Interviewer: The target is an HTH arsR-type domain-containing protein.

Target sequence: MDHDEVAERRFDVSRALDNRVRLAVLCALAAGDVPVADLVERMGGTVPGHLTVLRAAGLVDTGLAGRVRLASLHVVALLRALDAVASVERQPSG

Starting binder: MTEREIAESALAELREMGEPNEDILFLARAFLRAVERFPEPSPRLAERYAAFLERLIDLVEES

Predicted starting complex, target first:
Amino acid sequence: MDHDEVAERRFDVSRALDNRVRLAVLCALAAGDVPVADLVERMGGTVPGHLTVLRAAGLVDTGLAGRVRLASLHVVALLRALDAVASVERQPSG
Amino acid sequence: MTEREIAESALAELREMGEPNEDILFLARAFLRAVERFPEPSPRLAERYAAFLERLIDLVEES
Repeated sequence: MDHDEVAERRFDVSRALDNRVRLAVLCALAAGDVPVADLVERMGGTVPGHLTVLRAAGLVDTGLAGRVRLASLHVVALLRALDAVASVERQPSG
Repeated sequence: MTEREIAESALAELREMGEPNEDILFLARAFLRAVERFPEPSPRLAERYAAFLERLIDLVEES
């Protein structure tokens, strides 16, 4: 495991998270991969450019059929935890 | 089911993956700053995310 690669990505990660749409995209991916078209429908036409930034930071990948998924194991674990917090709040009221 | 239980479970999961504490702290702090600046998915949920992230950071620092 190459710790230097993680350290260099830290600056890219910080920059990538400094945007409301990119943060929203990451939150949406917590429950699983999502087609790019769905992200565009939810969040607007700037999404493809934001995905480029997120990919460069190592936060997302694009797989088969243009499905976007989280690319880092510790990001997956963290965002799953945030999704669990969101699920507790959403269920009682709908 | 509580935010504390979620944070403890998340830390356990990260440790099972072998993630160094430095990476966990970096990521939790980066997301904390992000949710404090951008209230996503909503202001109410962002506050809960921030509280969760602060707790996770505290748990990692205790170890």

Designer: All structures and binding effects here are computed predictions, not measurements.

Interviewer: What does E22D+A34L+Y49F do to the starting binder?

Designer: Predicted binding is greatly reduced. In binder helix 3, F49 still touches target L82, V85 and A86, but lacks the hydroxyl that hydrogen-bonds to the L82 backbone. In helix 2, L34 reaches beyond target L23 to L17 and D18, and D22 gains a backbone hydrogen bond with target R10. The missing hydroxyl or crowding at 34 may be responsible, but neither is isolated.

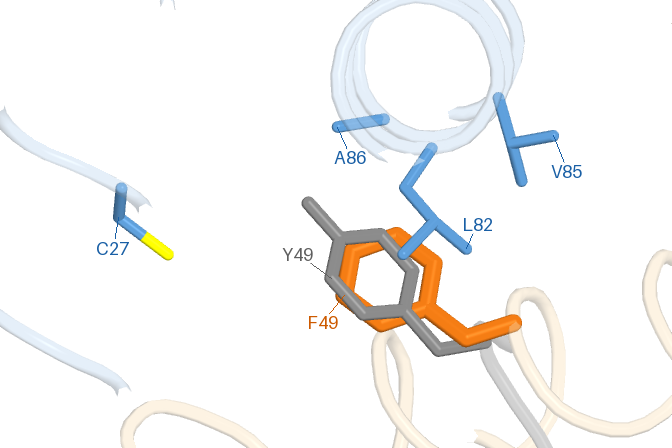
Y49F beside target L82, V85 and A86, with the old side chain gray, the new one orange and target residues blue. Only one of the repeated predictions is pictured each time, with dashes for its possible hydrogen bonds; the text counts only contacts that most of the models share.

Interviewer: What about F38Y alone?

Designer: It is predicted to be harmful. This binder loop residue stays against target D18, N19 and R20, and adds hydrogen bonds to D18 and its backbone. Elsewhere, binder Y49 loses its hydrogen bond to target L82, and binder L53 loses contact with that leucine, which may outweigh the local gain.

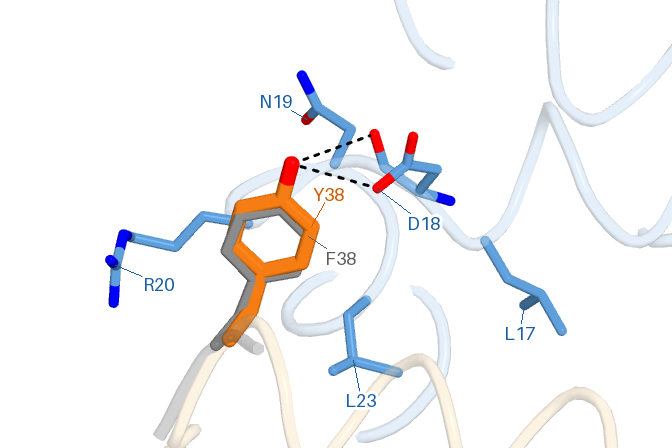
F38Y beside target D18, N19 and R20.

Interviewer: And E13Q+D23S+A30L?

Designer: That scores below the running best, still the starting design. Binder Q13 in helix 1 gives up a salt bridge to target R80, and S23 in helix 2 trades one with target R10 for a hydrogen bond. The larger L30 reaches target V13, S14 and L17, but binder F26 and L27 lose hydrophobic contacts, so its bulk may displace its neighbors.

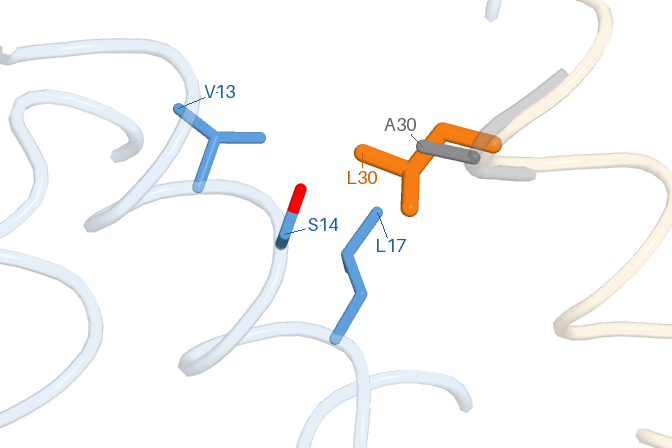
A30L with target V13, S14 and L17.

Interviewer: How does F26L+F38Y+L56I fare?

Designer: Predicted affinity is lower. In binder helix 2, the smaller L26 keeps target R10 but lets go of V13. Y38 again hydrogen-bonds to target D18, while I56 in helix 3 loses a marginal contact with target L78. Thinner hydrophobic coverage is a plausible cost, though F38Y is already unfavorable alone.

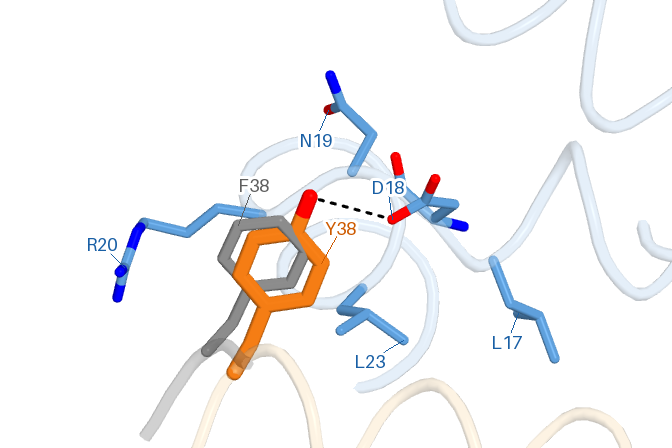
F38Y near target D18, R20 and L23.

Interviewer: What happens with L14Q+L27Y+A28L?

Designer: Predicted binding is essentially unchanged, and the edits are not kept. Binder Q14 in helix 1 loses target A77 but hydrogen-bonds to the H74 backbone. In helix 2, Y27 exchanges target L78 for V13, while L28 settles against L78, which alanine only grazes. The gains and losses may cancel.

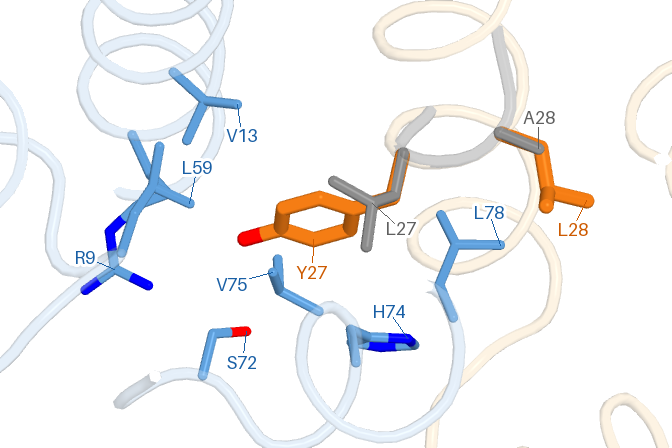
L27Y+A28L among target V13, H74, V75 and L78.

Interviewer: What about D23Q+A34Y+R48T?

Designer: It is a far poorer predicted binder, with no reliable placement on the target. The edits remove the charges that pair binder D23 with target R10 and binder R48 with target E89. They also put a large ring where A34 meets target L23. Any of these could contribute.

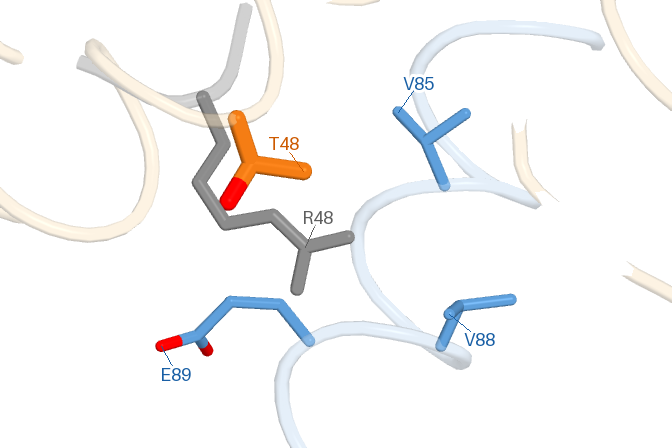
R48T with target V85, V88 and E89.

Interviewer: And the single edit L45F?

Designer: It is predicted to be very harmful. Phenylalanine in binder helix 3 touches target A86 and E89, just as leucine does. However, binder R48 loses target V85, and Y49 loses its hydrogen bond to the target L82 backbone. The rigid, bulkier ring may disturb how this helix sits, despite some new contacts elsewhere.

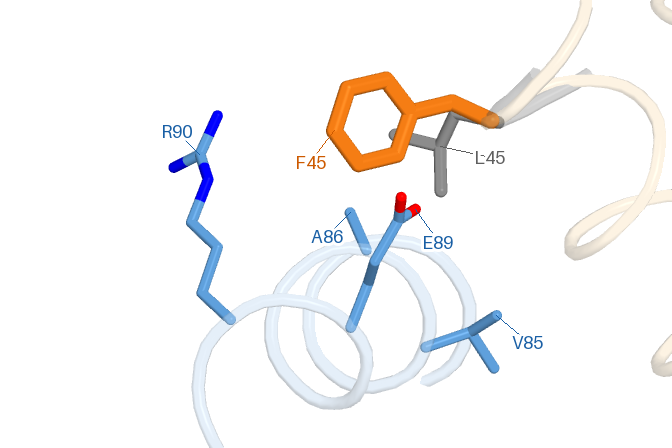
L45F beside target V85, A86 and E89.

Interviewer: How does I6V+E40D+R48G compare?

Designer: It scores below the running best. Binder V6 in helix 1 retains target A81, A84 and V85. Loop residue D40 keeps the salt bridge to target R20 but loses the surrounding packing. G48 gives up the salt bridge to target E89, whose charge now lies near binder E3. Glycine may also loosen helix 3, though the effects cannot be separated.

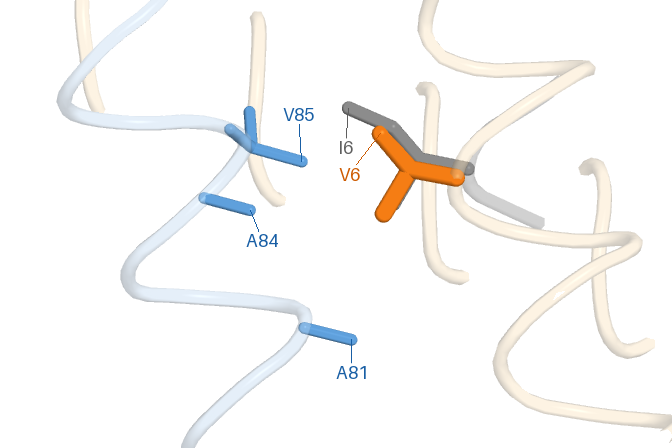
I6V facing target A81, A84 and V85.

Interviewer: What does E19H+A34G+F38K do?

Designer: Predicted affinity is much lower. Binder loop residue H19 preserves the hydrogen bond to target H74. But G34 hardly reaches target L23, K38 keeps only target R20, and binder E40 loses its salt bridge to that arginine. A positive lysine is probably a poor substitute for a ring beside it.

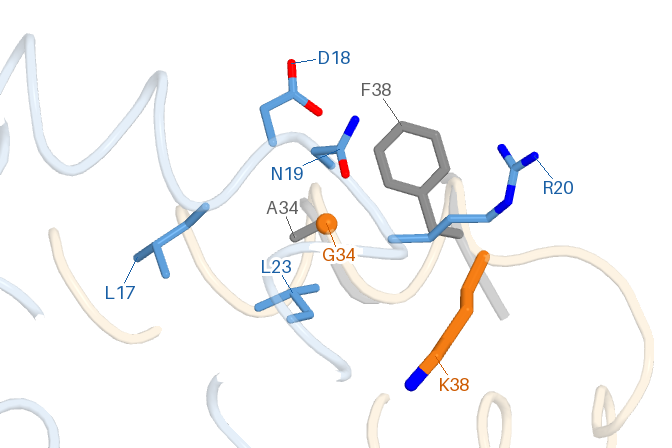
F38K+A34G near target D18, R20 and L23.

Interviewer: And E19A+F38Y+E61R?

Designer: Predicted binding is improved, making this the running best. Binder A19 touches target H74 without the former hydrogen bond. Y38 hydrogen-bonds to target D18 and extends to L23, while R61 in helix 3 makes no lasting contact. Since F38Y alone is unfavorable, the benefit seems to depend on its companions, and the contacts do not show how.

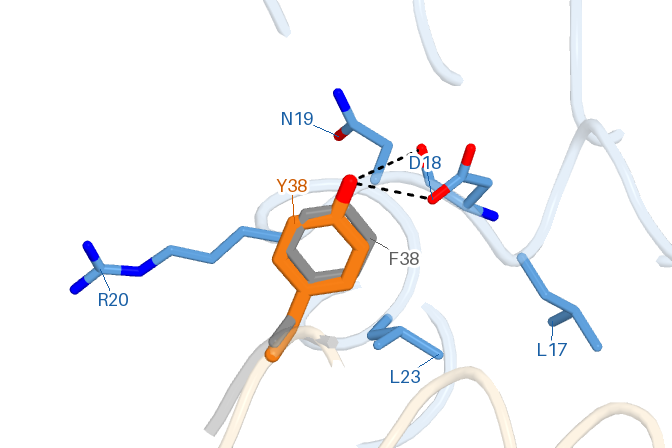
F38Y with target D18, N19, R20 and L23.

Interviewer: From that design, what about L27T+E40W+R44Y?

Designer: It scores far below the running best, and no dependable complex emerges. Binder L27 normally lies among target V6, H74, V75 and L78, a largely nonpolar patch that threonine may fill poorly. W40 also removes the charge paired with target R20, while Y44 replaces a helix 3 arginine that only brushes target E89.

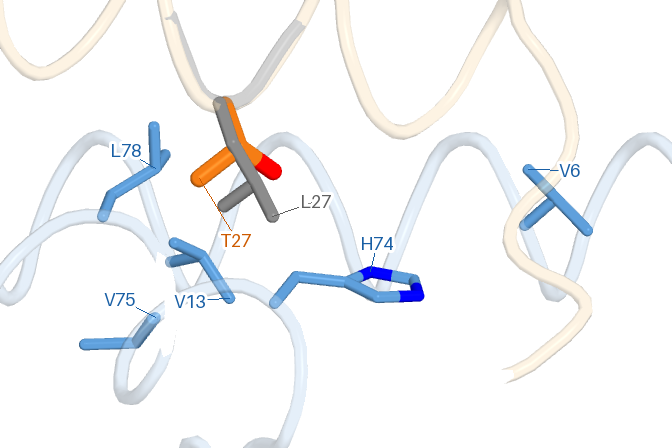
L27T among target V6, H74, V75 and L78.

Interviewer: What does R48A do alone?

Designer: It is predicted to be helpful and is carried forward. In binder helix 3, arginine touches target V88 and forms a salt bridge with E89. Alanine simply rests against E89, and binder F52 gains target L78. That salt bridge appears dispensable, and a small residue that favors helices, unlike glycine or threonine, may seat this segment better.

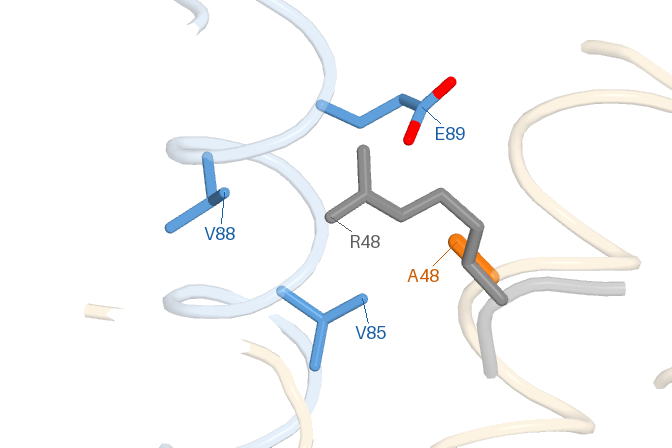
R48A beside target V85, V88 and E89.

Interviewer: How about N21R+E40D+L53F?

Designer: Predicted affinity is higher, so all three edits join the running best. Binder R21 in helix 2 has no stable target contact, D40 keeps the salt bridge to target R20 with less packing, and F53 in helix 3 takes over leucine's contact with target L82. The ring may fill that space better, but no edit can take individual credit.

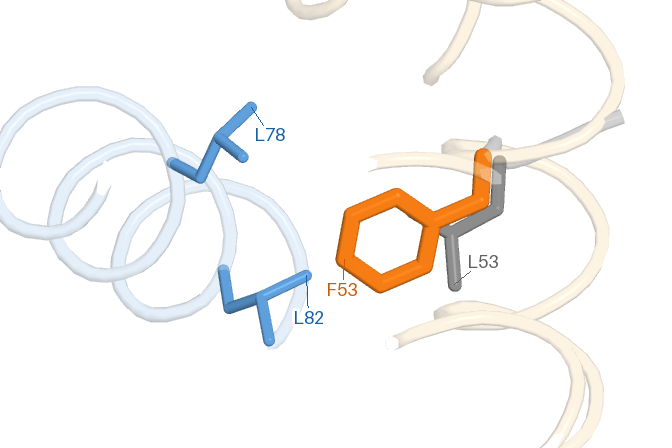
L53F next to target L78 and L82.

Interviewer: And R55L?

Designer: Predicted binding is sharply reduced, and the binder's placement becomes uncertain. Binder R55 in helix 3 has no persistent target contact, so the interface does not explain this. An effect on the binder's own fold is possible.

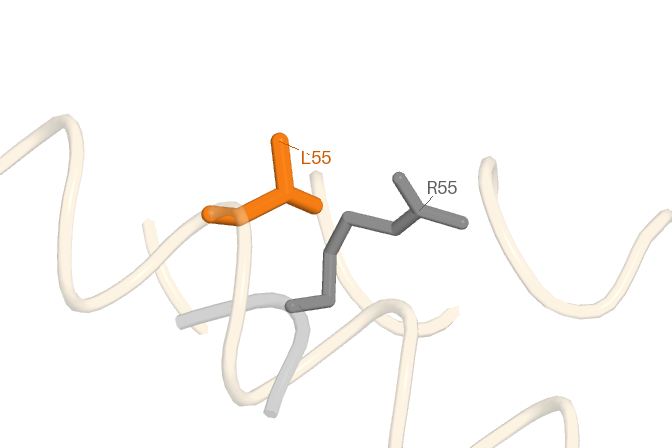
R55L, with no target residue close enough to draw.

Interviewer: What comes of L14T+F26Y+Y38S?

Designer: This is a much poorer predicted binder, with no trustworthy bound arrangement. Beforehand, binder L14 touches target H74 and A77, F26 covers target R10 and V13, and Y38 spans target D18 to R20 plus L23. Shrinking positions 14 and 38 probably removes packing at separate parts of the interface.

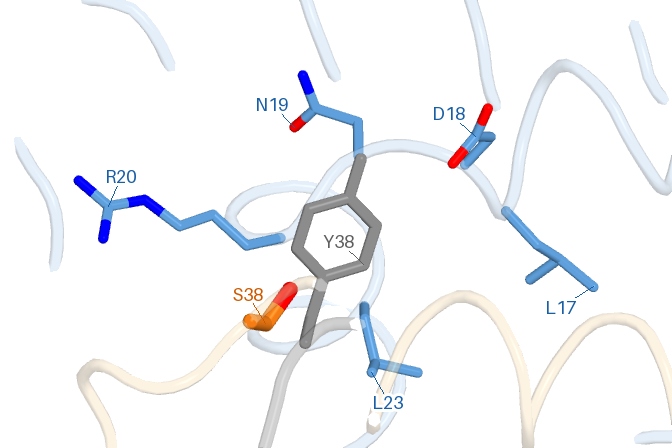
Y38S near target D18, N19, R20 and L23.

Interviewer: What about E13N+M17F+L27V?

Designer: The combination is predicted to be very harmful, leaving the new contacts uncertain. In the running best, helix 1 residues E13 and M17 touch target A77 and L73 respectively, and binder L27 meets target V6, V75 and L78. Valine, like threonine, is shorter and less suited to a helix, though neither is tried alone at 27.

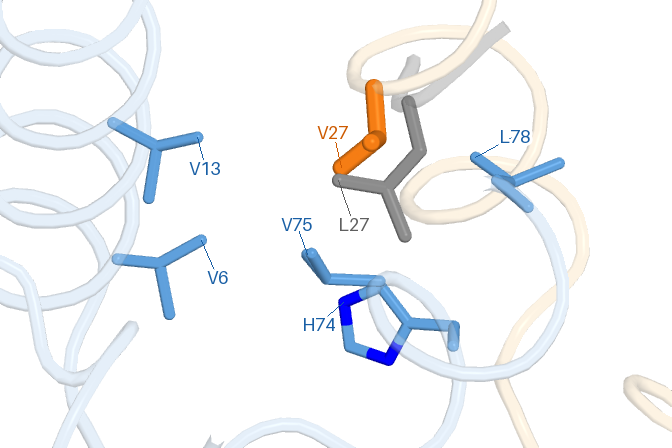
L27V with target V6, V75 and L78.

Interviewer: How does E13A+D23T+L45Q do?

Designer: Predicted affinity is lower. Binder A13 loses target A77, T23 cannot form the salt bridge to target R10, and Q45 only skims target A86, where leucine rests on both A86 and E89. Each edit thins the interface, so the cost may be shared.

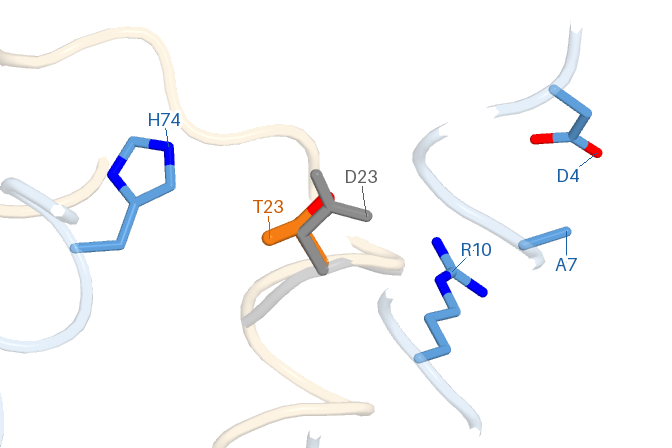
D23T beside target R10 and H74.

Interviewer: And A10S+Y38R+F52H?

Designer: It scores far below the running best. Binder S10 in helix 1 makes only glancing contacts, as alanine does. R38 loses the hydrogen bonds to target D18 and touches only the like-charged R20. In helix 3, H52 keeps target V85 but loses L78, A81 and L82, suggesting that a polar ring suits this hydrophobic surface poorly.

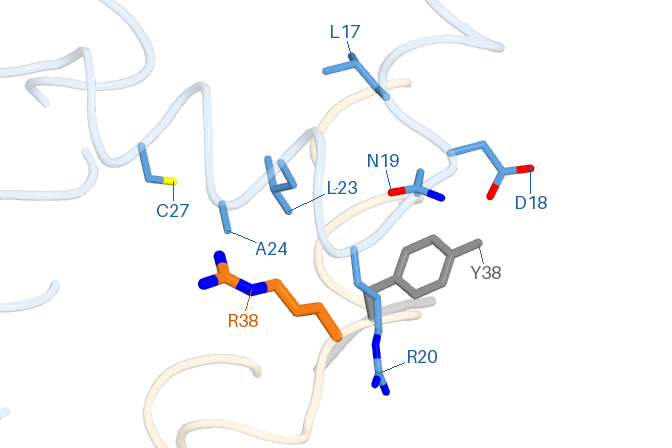
Y38R near target D18, R20 and L23.

Interviewer: Which design is best overall?

Designer: The one carrying E19A+N21R+F38Y+E40D+R48A+L53F+E61R. It is a far better predicted binder than the start, with a confidently modelled interface.

Its sequence is: MTEREIAESALAELREMGAPREDILFLARAFLRAVERYPDPSPRLAEAYAAFFERLIDLVRES

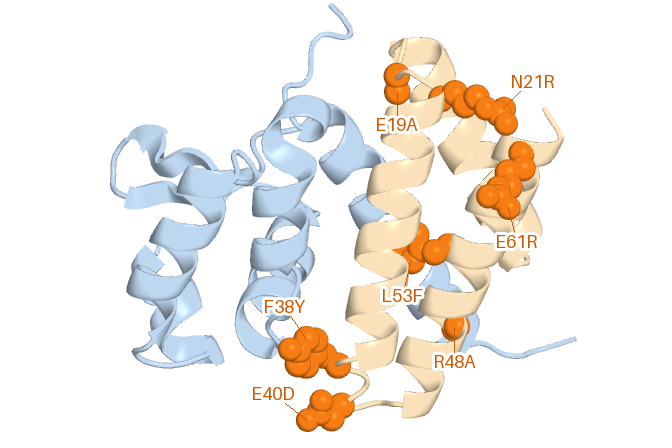
The final complex, with the target pale blue, the binder pale orange and side chains that differ from the start as orange spheres.

Interviewer: What does this target want from a binder?

Designer: The predictions favor hydrophobic coverage of the target helix running from L73 to E89. Binder I6, L14, L27, F31, L45, Y49, F52 and F53 supply it, while F26 covers target V13. Single edits support leucine over phenylalanine at 45 and alanine over arginine at 48.

Around that core, the favored design pairs binder D23 with target R10, binder R37 with target D18, binder D40 with target R20, and binder R44 with target E89. It keeps alanine at 34 and an aromatic ring at 38, with tyrosine coming out ahead only alongside other edits.

The predictions argue against positive or small residues at binder position 38, short branched ones at 27, polar ones at 45 or 52, and removing the acid at 23, although that evidence comes from combined edits. They also disfavor leucine in place of binder R55, even though it makes no lasting contact with the target.